Engineer: The target is a calcineurin-like phosphoesterase domain-containing protein from the TACK group.

Target sequence: MVGLKVLALSDIHRSVYMVKKALEFAAANALEVVTCSGDFQSLEAIKVLSGFKGKVFAVPGNMDGGEELEALEEAGVSLHGKVAEHGGFLFAGAGALNFKWALQAVTSQLNNIEPNKFVFITHYPPKDSKVDVAFNLAHVGSSSVREFIESYRPAVCLCGHIHEARGVDWLGETLLVNPGPLARGYAAIVDVAKRQAELIEVGTLE

Starting nanobody, numbered sequentially: DVQLQASGGGSVQAGGSLRLSCVASQNIFALALMGWYRQVPGSQRERVALIQFDYKDYAGSVEGRFTISRDNAKNSIYLQMNNLKPEDSAVYYCRAIGFNQYWGQGTQVTVSS

This is the structural model for those sequences.
């Protein structure tokens, strides 16, 4: 099966260096799409990410503000509240800034969803999964993200936010991926059609 | 071929109010990031306020005094400027960032002591 492999990033936390390492990794491994689930906190990190020669899709995290949102939109890489097609795959995104309305905007644009070819990119993980468990063992994810996944059944949900919940889980037939913080060198390679993820470290694999 | 037309500038005493309007020639506002910027001669344009959906963001110098809003049916955004200060004097520009980027013509705001 010819599929799409994505380098999934999240929780940049100002690490321009690790964004550069991630893009070098993507190029060296012929990964055409890079995603970021937010928490950039750096306009330079956004600029560097946006310079990737393949396709970039990003949403803002809860630590991002108006400056980061503006930069993502100016660079044409923002998927916040939007649906886009790339390479026969559907991508939709809802970041943390005004999350409820961004998610509603996404649902208003969705139609004709093909199984195995739909990727949802968000910052908050779905509630009650392995990817939303905080150190205190509480489930701190989003009920709205969970309900969206249950209704629209993307092949893959790429999230972030909960650093200690780096990992993979399932919600129905949807693969959930929290790649962990790129600030620590963590990322994931995701084969969308096969619903498979490989957790990797980009800072140690050069 | 989208045009943004800003209006509502003028002269006012410190402590006064003005309301700026920006209308688009086409319906581009539903998903666009919209904003107001200002420029004093010899300086870079600075962001004043942003709006996308109902998310709003303000520069620290105007927070609490300025309010951005939108009316999608009129293809318009507004900036309500209250308790104006002399340092708010500038040319104000509206901007839309969607698939393309658009700037409006400036409207002058002058606040006297």
């Amino acid at each position: 099966m010819v599929g799409l492999k994505v380098l999934a990033l999240s929780d940049i936390h100002r690490s321009v260096y690790m964004v550069k390492k991630a893009l070098e990794f993507a190029a060296a491994n012929a990964l055409e799409v890079v995603t970021c689930s937010g928490d950039f906190q750096s306009l330079e990190a956004i600029k560097v990410l946006s310079g990737f020669k393949g396709k970039v899709f990003a949403v803002p995290g809860n630590m991002d503000g108006g400056e980061e949102l503006e930069a993502l939109e100016e660079a044409g890489v923002s998927l916040h509240g939007k649906v886009a097609e790339h390479g026969g795959f559907l991508f939709a995104g809802a970041g943390a800034l005004n999350f409820k309305w961004a998610l509603q905007a996404v649902t208003s644009q969705l139609n004709n969803i093909e199984p195995n070819k739909f990727v949802f990119i968000t910052h908050y993980p779905p509630k009650d999964s392995k990817v939303d468990v905080a150190f205190n063992l509480a489930h701190v994810g989003s009920s709205s993200v969970r309900e969206f996944i249950e209704s629209y059944r993307p092949a893959v949900c790429l999230c972030g936010h909960i650093h200690e919940a780096r990992g993979v889980d399932w919600l129905g037939e949807t693969l959930l991926v929290n790649p962990g913080p790129l600030a620590r060198g963590y990322a994931a390679i995701v084969d969308v059609a096969k619903r498979q993820a490989e957790l990797i470290e980009v800072g140690t694999l050069e | 071929d989208v045009q943004l037309q800003a209006s509502g500038g003028g002269s006012v005493q410190a402590g006064g109010s003005l309301r700026l309007s920006c209308v688009a020639s086409q319906n581009i506002f539903a998903l666009a990031l919209m904003g107001w910027y200002r420029q004093v001669p010899g300086s870079q344009r600075e962001r004043v306020a942003l709006i996308q959906f109902d998310y709003k963001d303000y520069a620290g110098s105007v927070e609490g005094r300025f309010t951005i809003s939108r009316d999608n049916a009129k293809n318009s955004i507004y900036l309500q400027m209250n308790n104006l200060k002399p340092e708010d004097s500038a040319v104000y520009y509206c901007r839309a960032i969607g698939f393309n980027q658009y700037w409006g013509q400036g409207t002058q705001v002058t606040v006297s002591s």

Analyst: Every structure and binding outcome here is predicted, with nothing measured.

Engineer: The first candidate is A30G/M34T/D54G/D57E. How does it fare?

Analyst: Binder A30 and M34 have no steady contacts. D54 hydrogen-bonds to target N98 and rests against W101, while D57 touches target G66. The candidate underperforms the start in silico and has no reliable pose. Losing D54's hydrogen bond may contribute, but the substitutions cannot be separated.

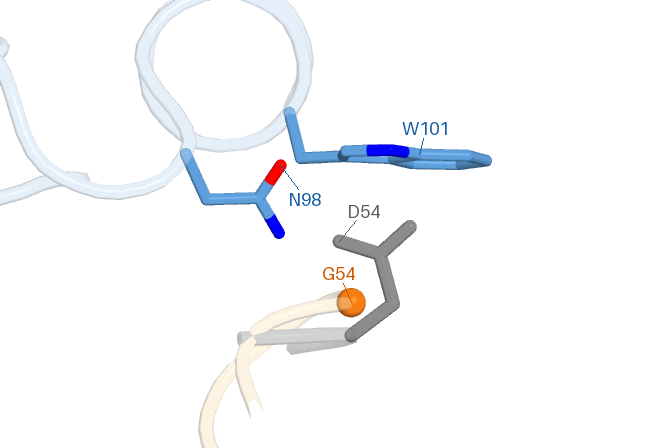
D54G near target N98 and W101, with the old side chain gray, the new orange and target residues blue. Each close-up shows one of several predicted models, with close polar atoms joined by dashes; the description keeps to bonds found in a majority of the models.

Engineer: What about D54Y/Y55T?

Analyst: Beside D54, binder Y55 lies against target G66, L69, L97 and N98 and hydrogen-bonds to G66's backbone. Predicted binding is weaker, and the placement is uncertain. Threonine probably cannot cover what the ring does, though D54Y could also be responsible.

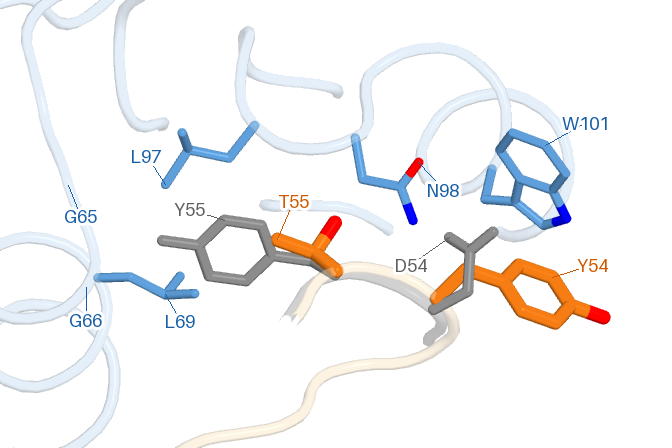
D54Y/Y55T overlaid on the earlier pose, near target G66, L69, L97, N98 and W101.

Engineer: And L31F/L50D/D57H/I97L?

Analyst: Binder L31 grazes target G81, K82, A105 and Q109; L50 and D57 touch target G66; I97 meets target E73 and E74. This underperforms in silico, without a dependable pose. One possible cost is placing D50's negative charge near an acidic helix.

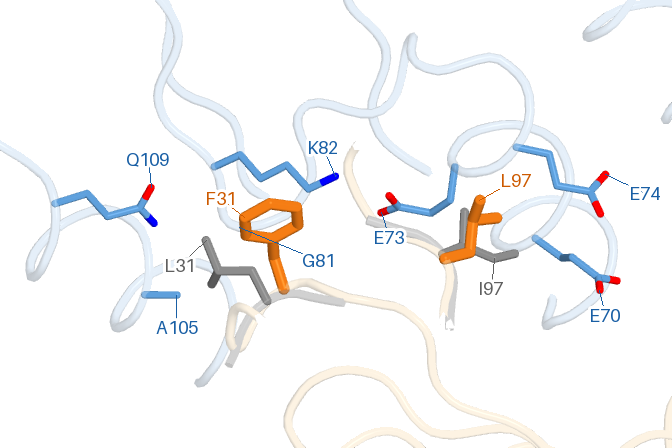
L31F and I97L overlaid on the earlier pose, near target E73, E74, K82 and A105.

Engineer: What does D57E do alone?

Analyst: Binder D57, in CDR2, touches only target G66. Predicted binding is weaker, so the start remains the running best. No trustworthy pose emerges to explain why one extra methylene hurts here.

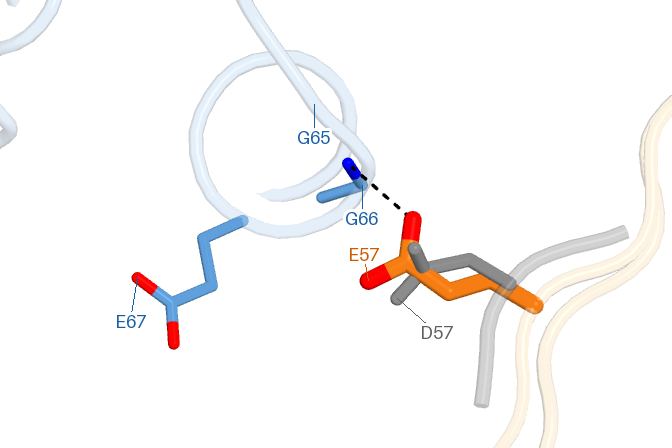
D57E beside target G65, G66 and E67.

Engineer: How about L33H/L50W/F53W/Y55M?

Analyst: Binder L33 contacts target L69, E70 and E73, and F53 contacts target G81, A102 and A105. L50 and Y55 both meet target G66. The candidate underperforms in silico and cannot be placed with confidence. Two tryptophans might crowd the interface.

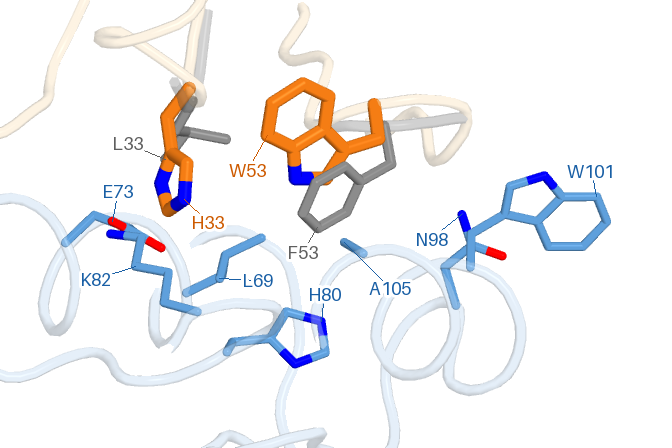
F53W and L33H overlaid on the earlier pose, near target L69, E73, W101 and A105.

Engineer: And F53G alone?

Analyst: That removes the binder's CDR2 ring from against target G81, A102 and A105. Predicted binding is much stronger, making this the running best. G53 only brushes target N98 and W101. Binder L50 gains contact with target E70, and binder Q52 with target W101, while D54 loses target W101 and I97 loses target E74. The ring may have hindered the loop's seating, or glycine may allow a better backbone shape.

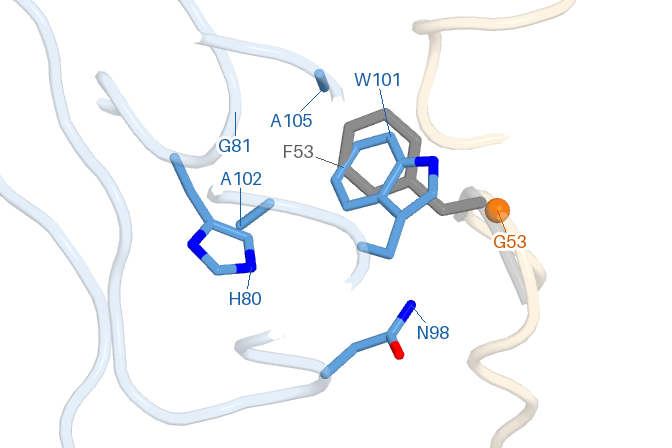
F53G amid target G81, N98, W101, A102 and A105.

Engineer: Next is Q52L/D57E.

Analyst: Binder Q52 hydrogen-bonds to target E73, touches W101 and bonds to N98 through its backbone; D57 still meets target G66. The pair underperforms the running best in silico. L52 keeps the target N98 and W101 contacts but loses the E73 bond, and E57 hydrogen-bonds to target G66's backbone. Binder Y37 loses packing against target E70, and Y55 against target L69, which may outweigh that new bond.

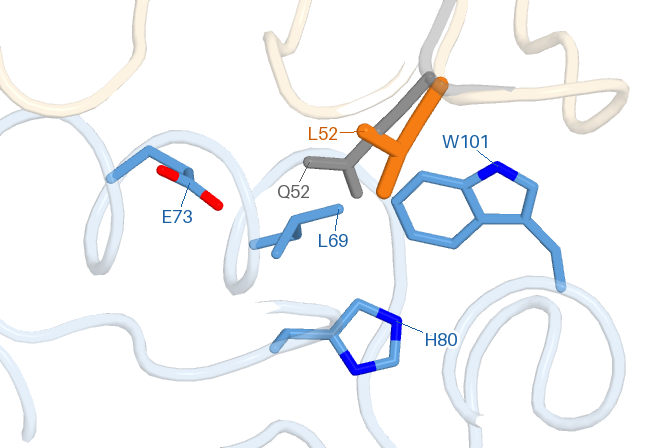
Q52L near target L69, E73, H80 and W101.

Engineer: What happens with D57Y/R95N?

Analyst: Binder D57 touches target G66, and R95, in CDR3, forms salt bridges with target E70 and E74. Predicted binding is far weaker, with no credible pose. Short, neutral asparagine cannot replace those bridges, a likely cost, although D57Y is not tested separately.

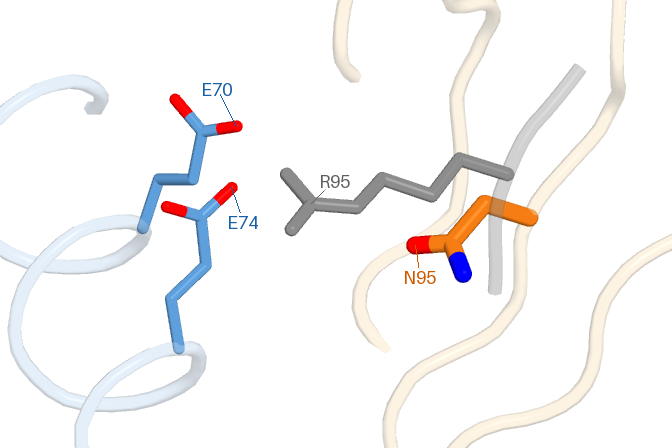
R95N beside target E70 and E74.

Engineer: And I28V/Q52L?

Analyst: Binder I28 has no steady contact; Q52 meets target E73, N98 and W101. This outperforms in silico and becomes the running best. V28 stays off the target, L52 nestles against target L69 and W101 with its backbone bond to N98 intact, and binder I97 regains target E74. Leucine plausibly suits those hydrophobic neighbors, but since Q52L lost alongside D57E, its partner seems to matter.

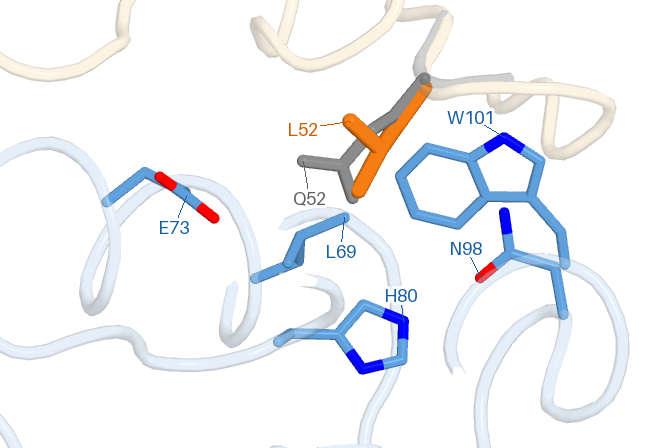
Q52L among target L69, E73, H80, N98 and W101.

Engineer: How does I97L/Q101E compare?

Analyst: Binder I97 lies against target E73 and E74, and Q101 hydrogen-bonds to that E74's backbone. It underperforms by a wide margin in silico. Binder L97 keeps both contacts, but E101 has no steady partner. The lost bond and an added charge near the acidic helix may be costly in this setting.

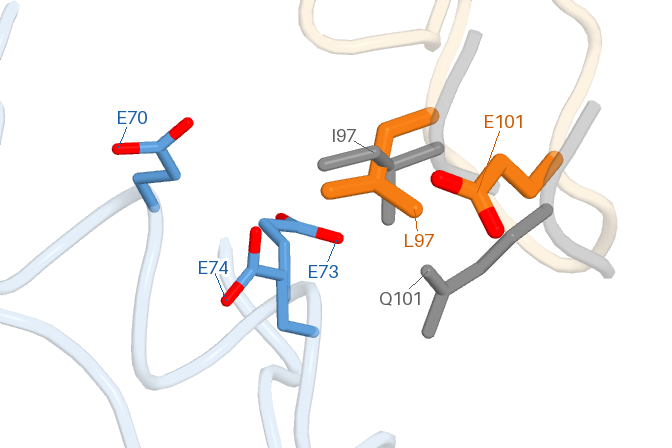
I97L/Q101E near target E70, E73 and E74.

Engineer: What about A32S/D57E/I97L/N100G?

Analyst: Binder A32 and N100 lack steady contacts, D57 touches target G66, and I97 touches target E73 and E74. Predicted binding is stronger, so all four carry forward. E57 bonds to target G66's backbone, and binder L97 also reaches target E70. Binder G98's backbone and F99 engage target K82, and L31 meets target A105. Binder L33 loses target E73, L52 loses target L69, and Y55 loses its bond to target G66. S32 and G100 make no steady contact but may reshape their loops, which could explain why D57E and I97L now appear in a winner.

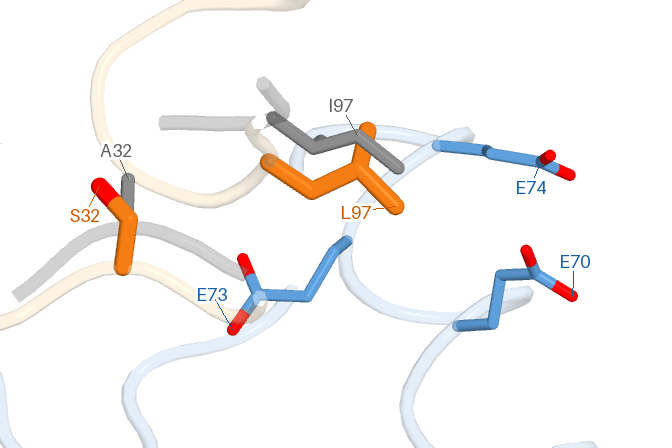
I97L and A32S, with target E70, E73 and E74.

Engineer: And E57G/Q101K?

Analyst: Binder E57 and Q101 hydrogen-bond to the backbones of target G66 and E74, respectively. Predicted binding is much weaker, and no pose is convincing. Lysine might seem suited to an acidic surface, but glycine forfeits E57's bond, and either substitution could be responsible.

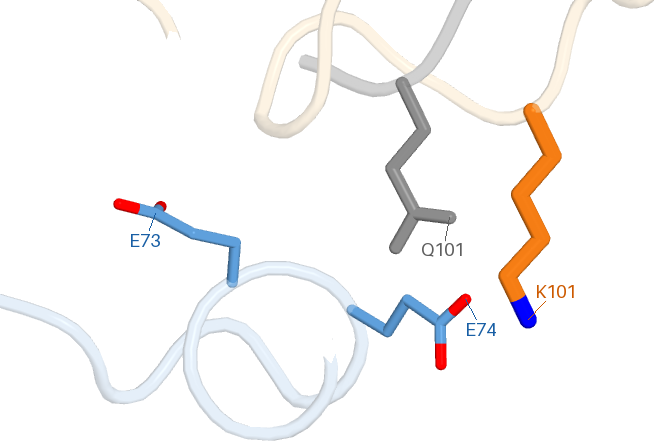
Q101K overlaid on the earlier pose, beside target E73 and E74.

Engineer: What comes of L52N/Y55F/R95L/F99N?

Analyst: Binder L52 contacts target N98 and W101, Y55 target L97 and N98, and F99 target K82; R95 bridges target E70 and E74. The candidate underperforms heavily in silico, with its placement unresolved. Losing the salt bridges and two hydrophobic side chains together is a plausible cause.

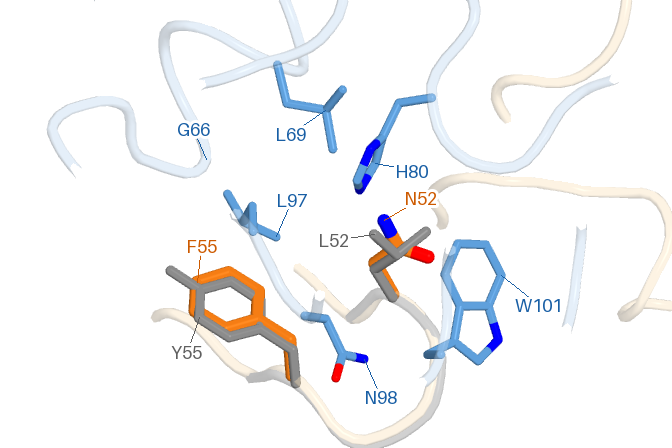
Y55F and L52N overlaid on the earlier pose, near target L97, N98 and W101.

Engineer: How about L52F/D54G/E57F/G98N?

Analyst: Binder L52 and D54 both bond to target N98, and L52 touches target W101. E57 bonds to target G66, and G98's backbone to target K82. Predicted binding is far weaker. F52 keeps its backbone bond but trades target W101 for L69 and H80, and F57 lies against target G66 and E67. Binder G54 only skims target N98, and binder N98 only skims target K82. The added packing, including Y55's renewed hold on target G66, apparently cannot repay the lost hydrogen bonds.

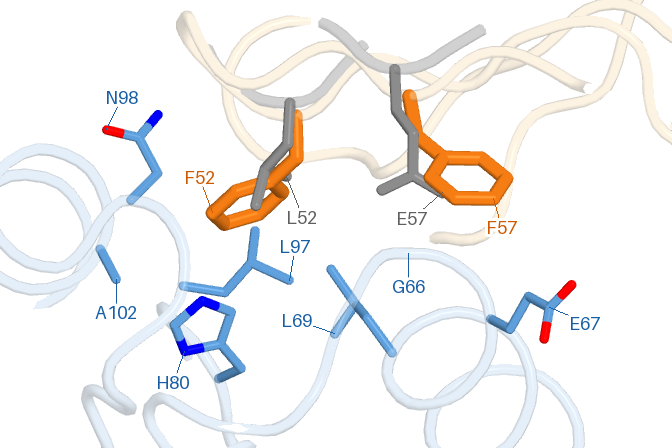
L52F and E57F near target G66, E67, L69, H80 and N98.

Engineer: And A30G/L33F/M34T/Q101E?

Analyst: Binder A30 grazes target W101, L33 rests on target L69 and E70, M34 has no steady contact, and Q101 bonds to target E74's backbone. It outperforms in silico and is the new running best. G30's backbone hydrogen-bonds to target W101, F33 keeps leucine's partners, and binder L52 gains target L97. T34 and E101 have no steady contacts, and binder L31, R47 and L97 lose target Q109, E67 and E70, respectively. A better CDR1 fit may offset those losses. A30G, M34T and Q101E all appeared in losing candidates, so context seems important.

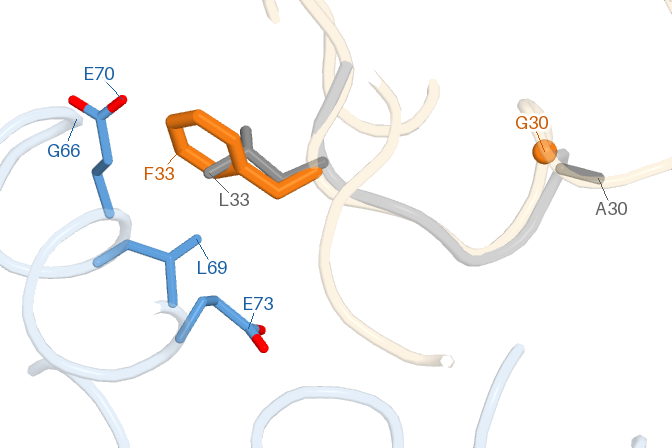
L33F and A30G, with target G66, L69, E70 and E73.

Engineer: What about F33Y/L52F/G53L/L97M?

Analyst: Binder F33 touches target L69 and E70, L52 meets target L97, N98 and W101, and G53 brushes the last two. Binder L97 lies on target E73 and E74. Predicted binding is much weaker, with no reliable pose. Restoring bulk at 53 may undo glycine's benefit, though the other substitutions could contribute.

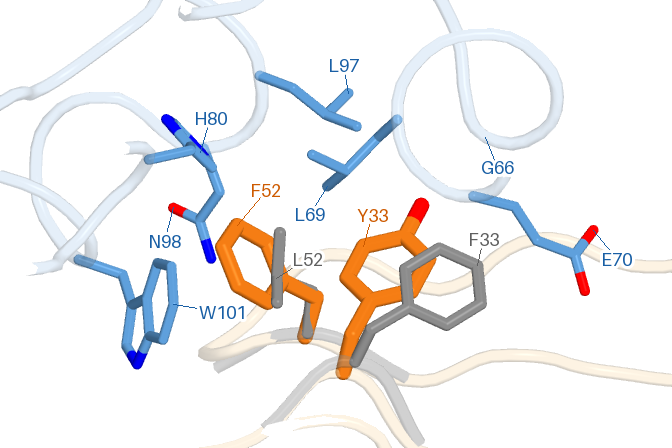
L52F and F33Y overlaid on the earlier pose, near target L69, E70, L97 and W101.

Engineer: And R95K/L97R?

Analyst: Binder R95 bridges target E70 and E74, while binder L97 rests against target E73 and E74. The pair underperforms sharply in silico. K95 keeps both bridges, and R97 adds a salt bridge and a hydrogen bond to target E73. However, binder G98 and F99 lose target K82, and L31 loses target A105. The extra charge pairing may come at the expense of how the loops sit.

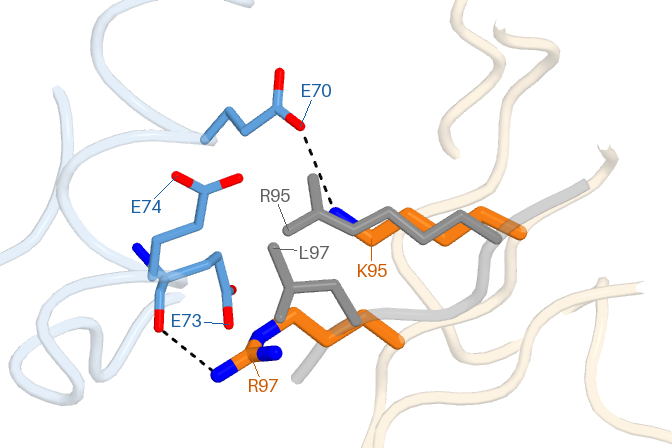
R95K/L97R facing target E70, E73 and E74.

Engineer: How does G30I/Y55N/E57T/R95K fare?

Analyst: Binder G30 bonds to target W101, Y55 touches target L97 and N98, E57 bonds to target G66, and R95 bridges target E70 and E74. Predicted binding is far weaker, and the pose is uncertain. Lysine kept those bridges before, so the other substitutions are plausible causes, though R95K is never isolated.

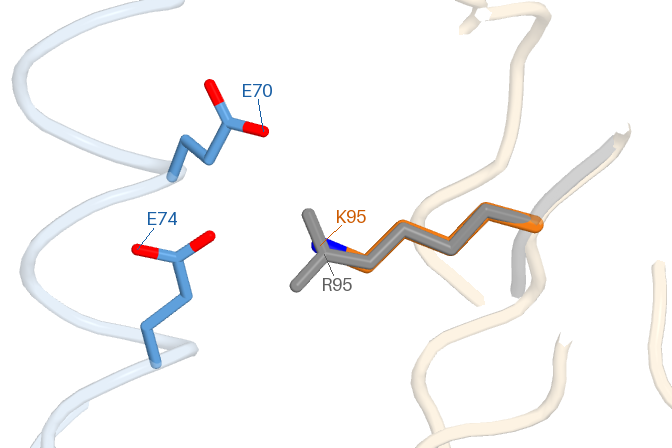
R95K overlaid on the earlier pose, beside target E70 and E74.

Engineer: Which design is best overall?

Analyst: The one combining F53G, I28V/Q52L, A32S/D57E/I97L/N100G and A30G/L33F/M34T/Q101E. Its predicted binding is far stronger than the start's, with a confidently modelled interface.

Final sequence: DVQLQASGGGSVQAGGSLRLSCVASQNVFGLSFTGWYRQVPGSQRERVALILGDYKEYAGSVEGRFTISRDNAKNSIYLQMNNLKPEDSAVYYCRALGFGEYWGQGTQVTVSS

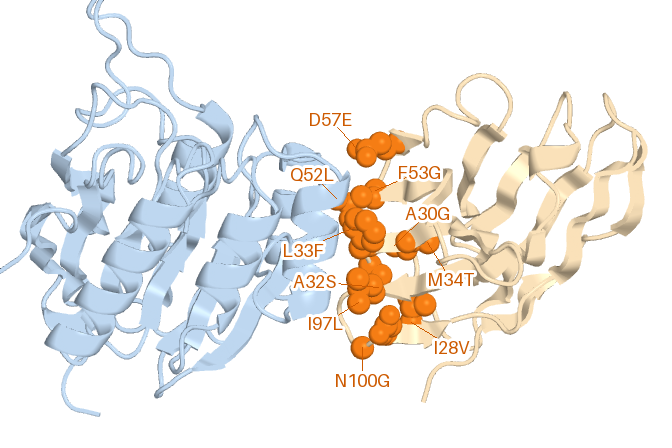
The final complex, with the target pale blue, the binder pale orange and substituted side chains as orange spheres.

Engineer: What does this target want from a binder?

Analyst: At the target's acidic helix, the predictions favor binder R95 bridging E70 and E74, with framework Y37 and R47 also holding E70. They favor hydrophobic side chains nearby: binder F33 on target L69 and E70, and binder L97 on target E73 and E74.

Around target L97, N98 and W101, they favor leucine at binder 52, tyrosine at 55, a hydrogen-bonding aspartate at 54 and glycine at 53, the only gain traced to a single substitution. At the edges, binder G30 bonds to target W101, L31 meets target A105, E57 bonds to target G66, and G98 and F99 hold target K82.

The predictions disfavor bulk at binder 53 and, more tentatively because the substitutions come in groups, phenylalanine at 52, replacing D54, Y55 or R95, and adding positive charge simply because the surface is acidic.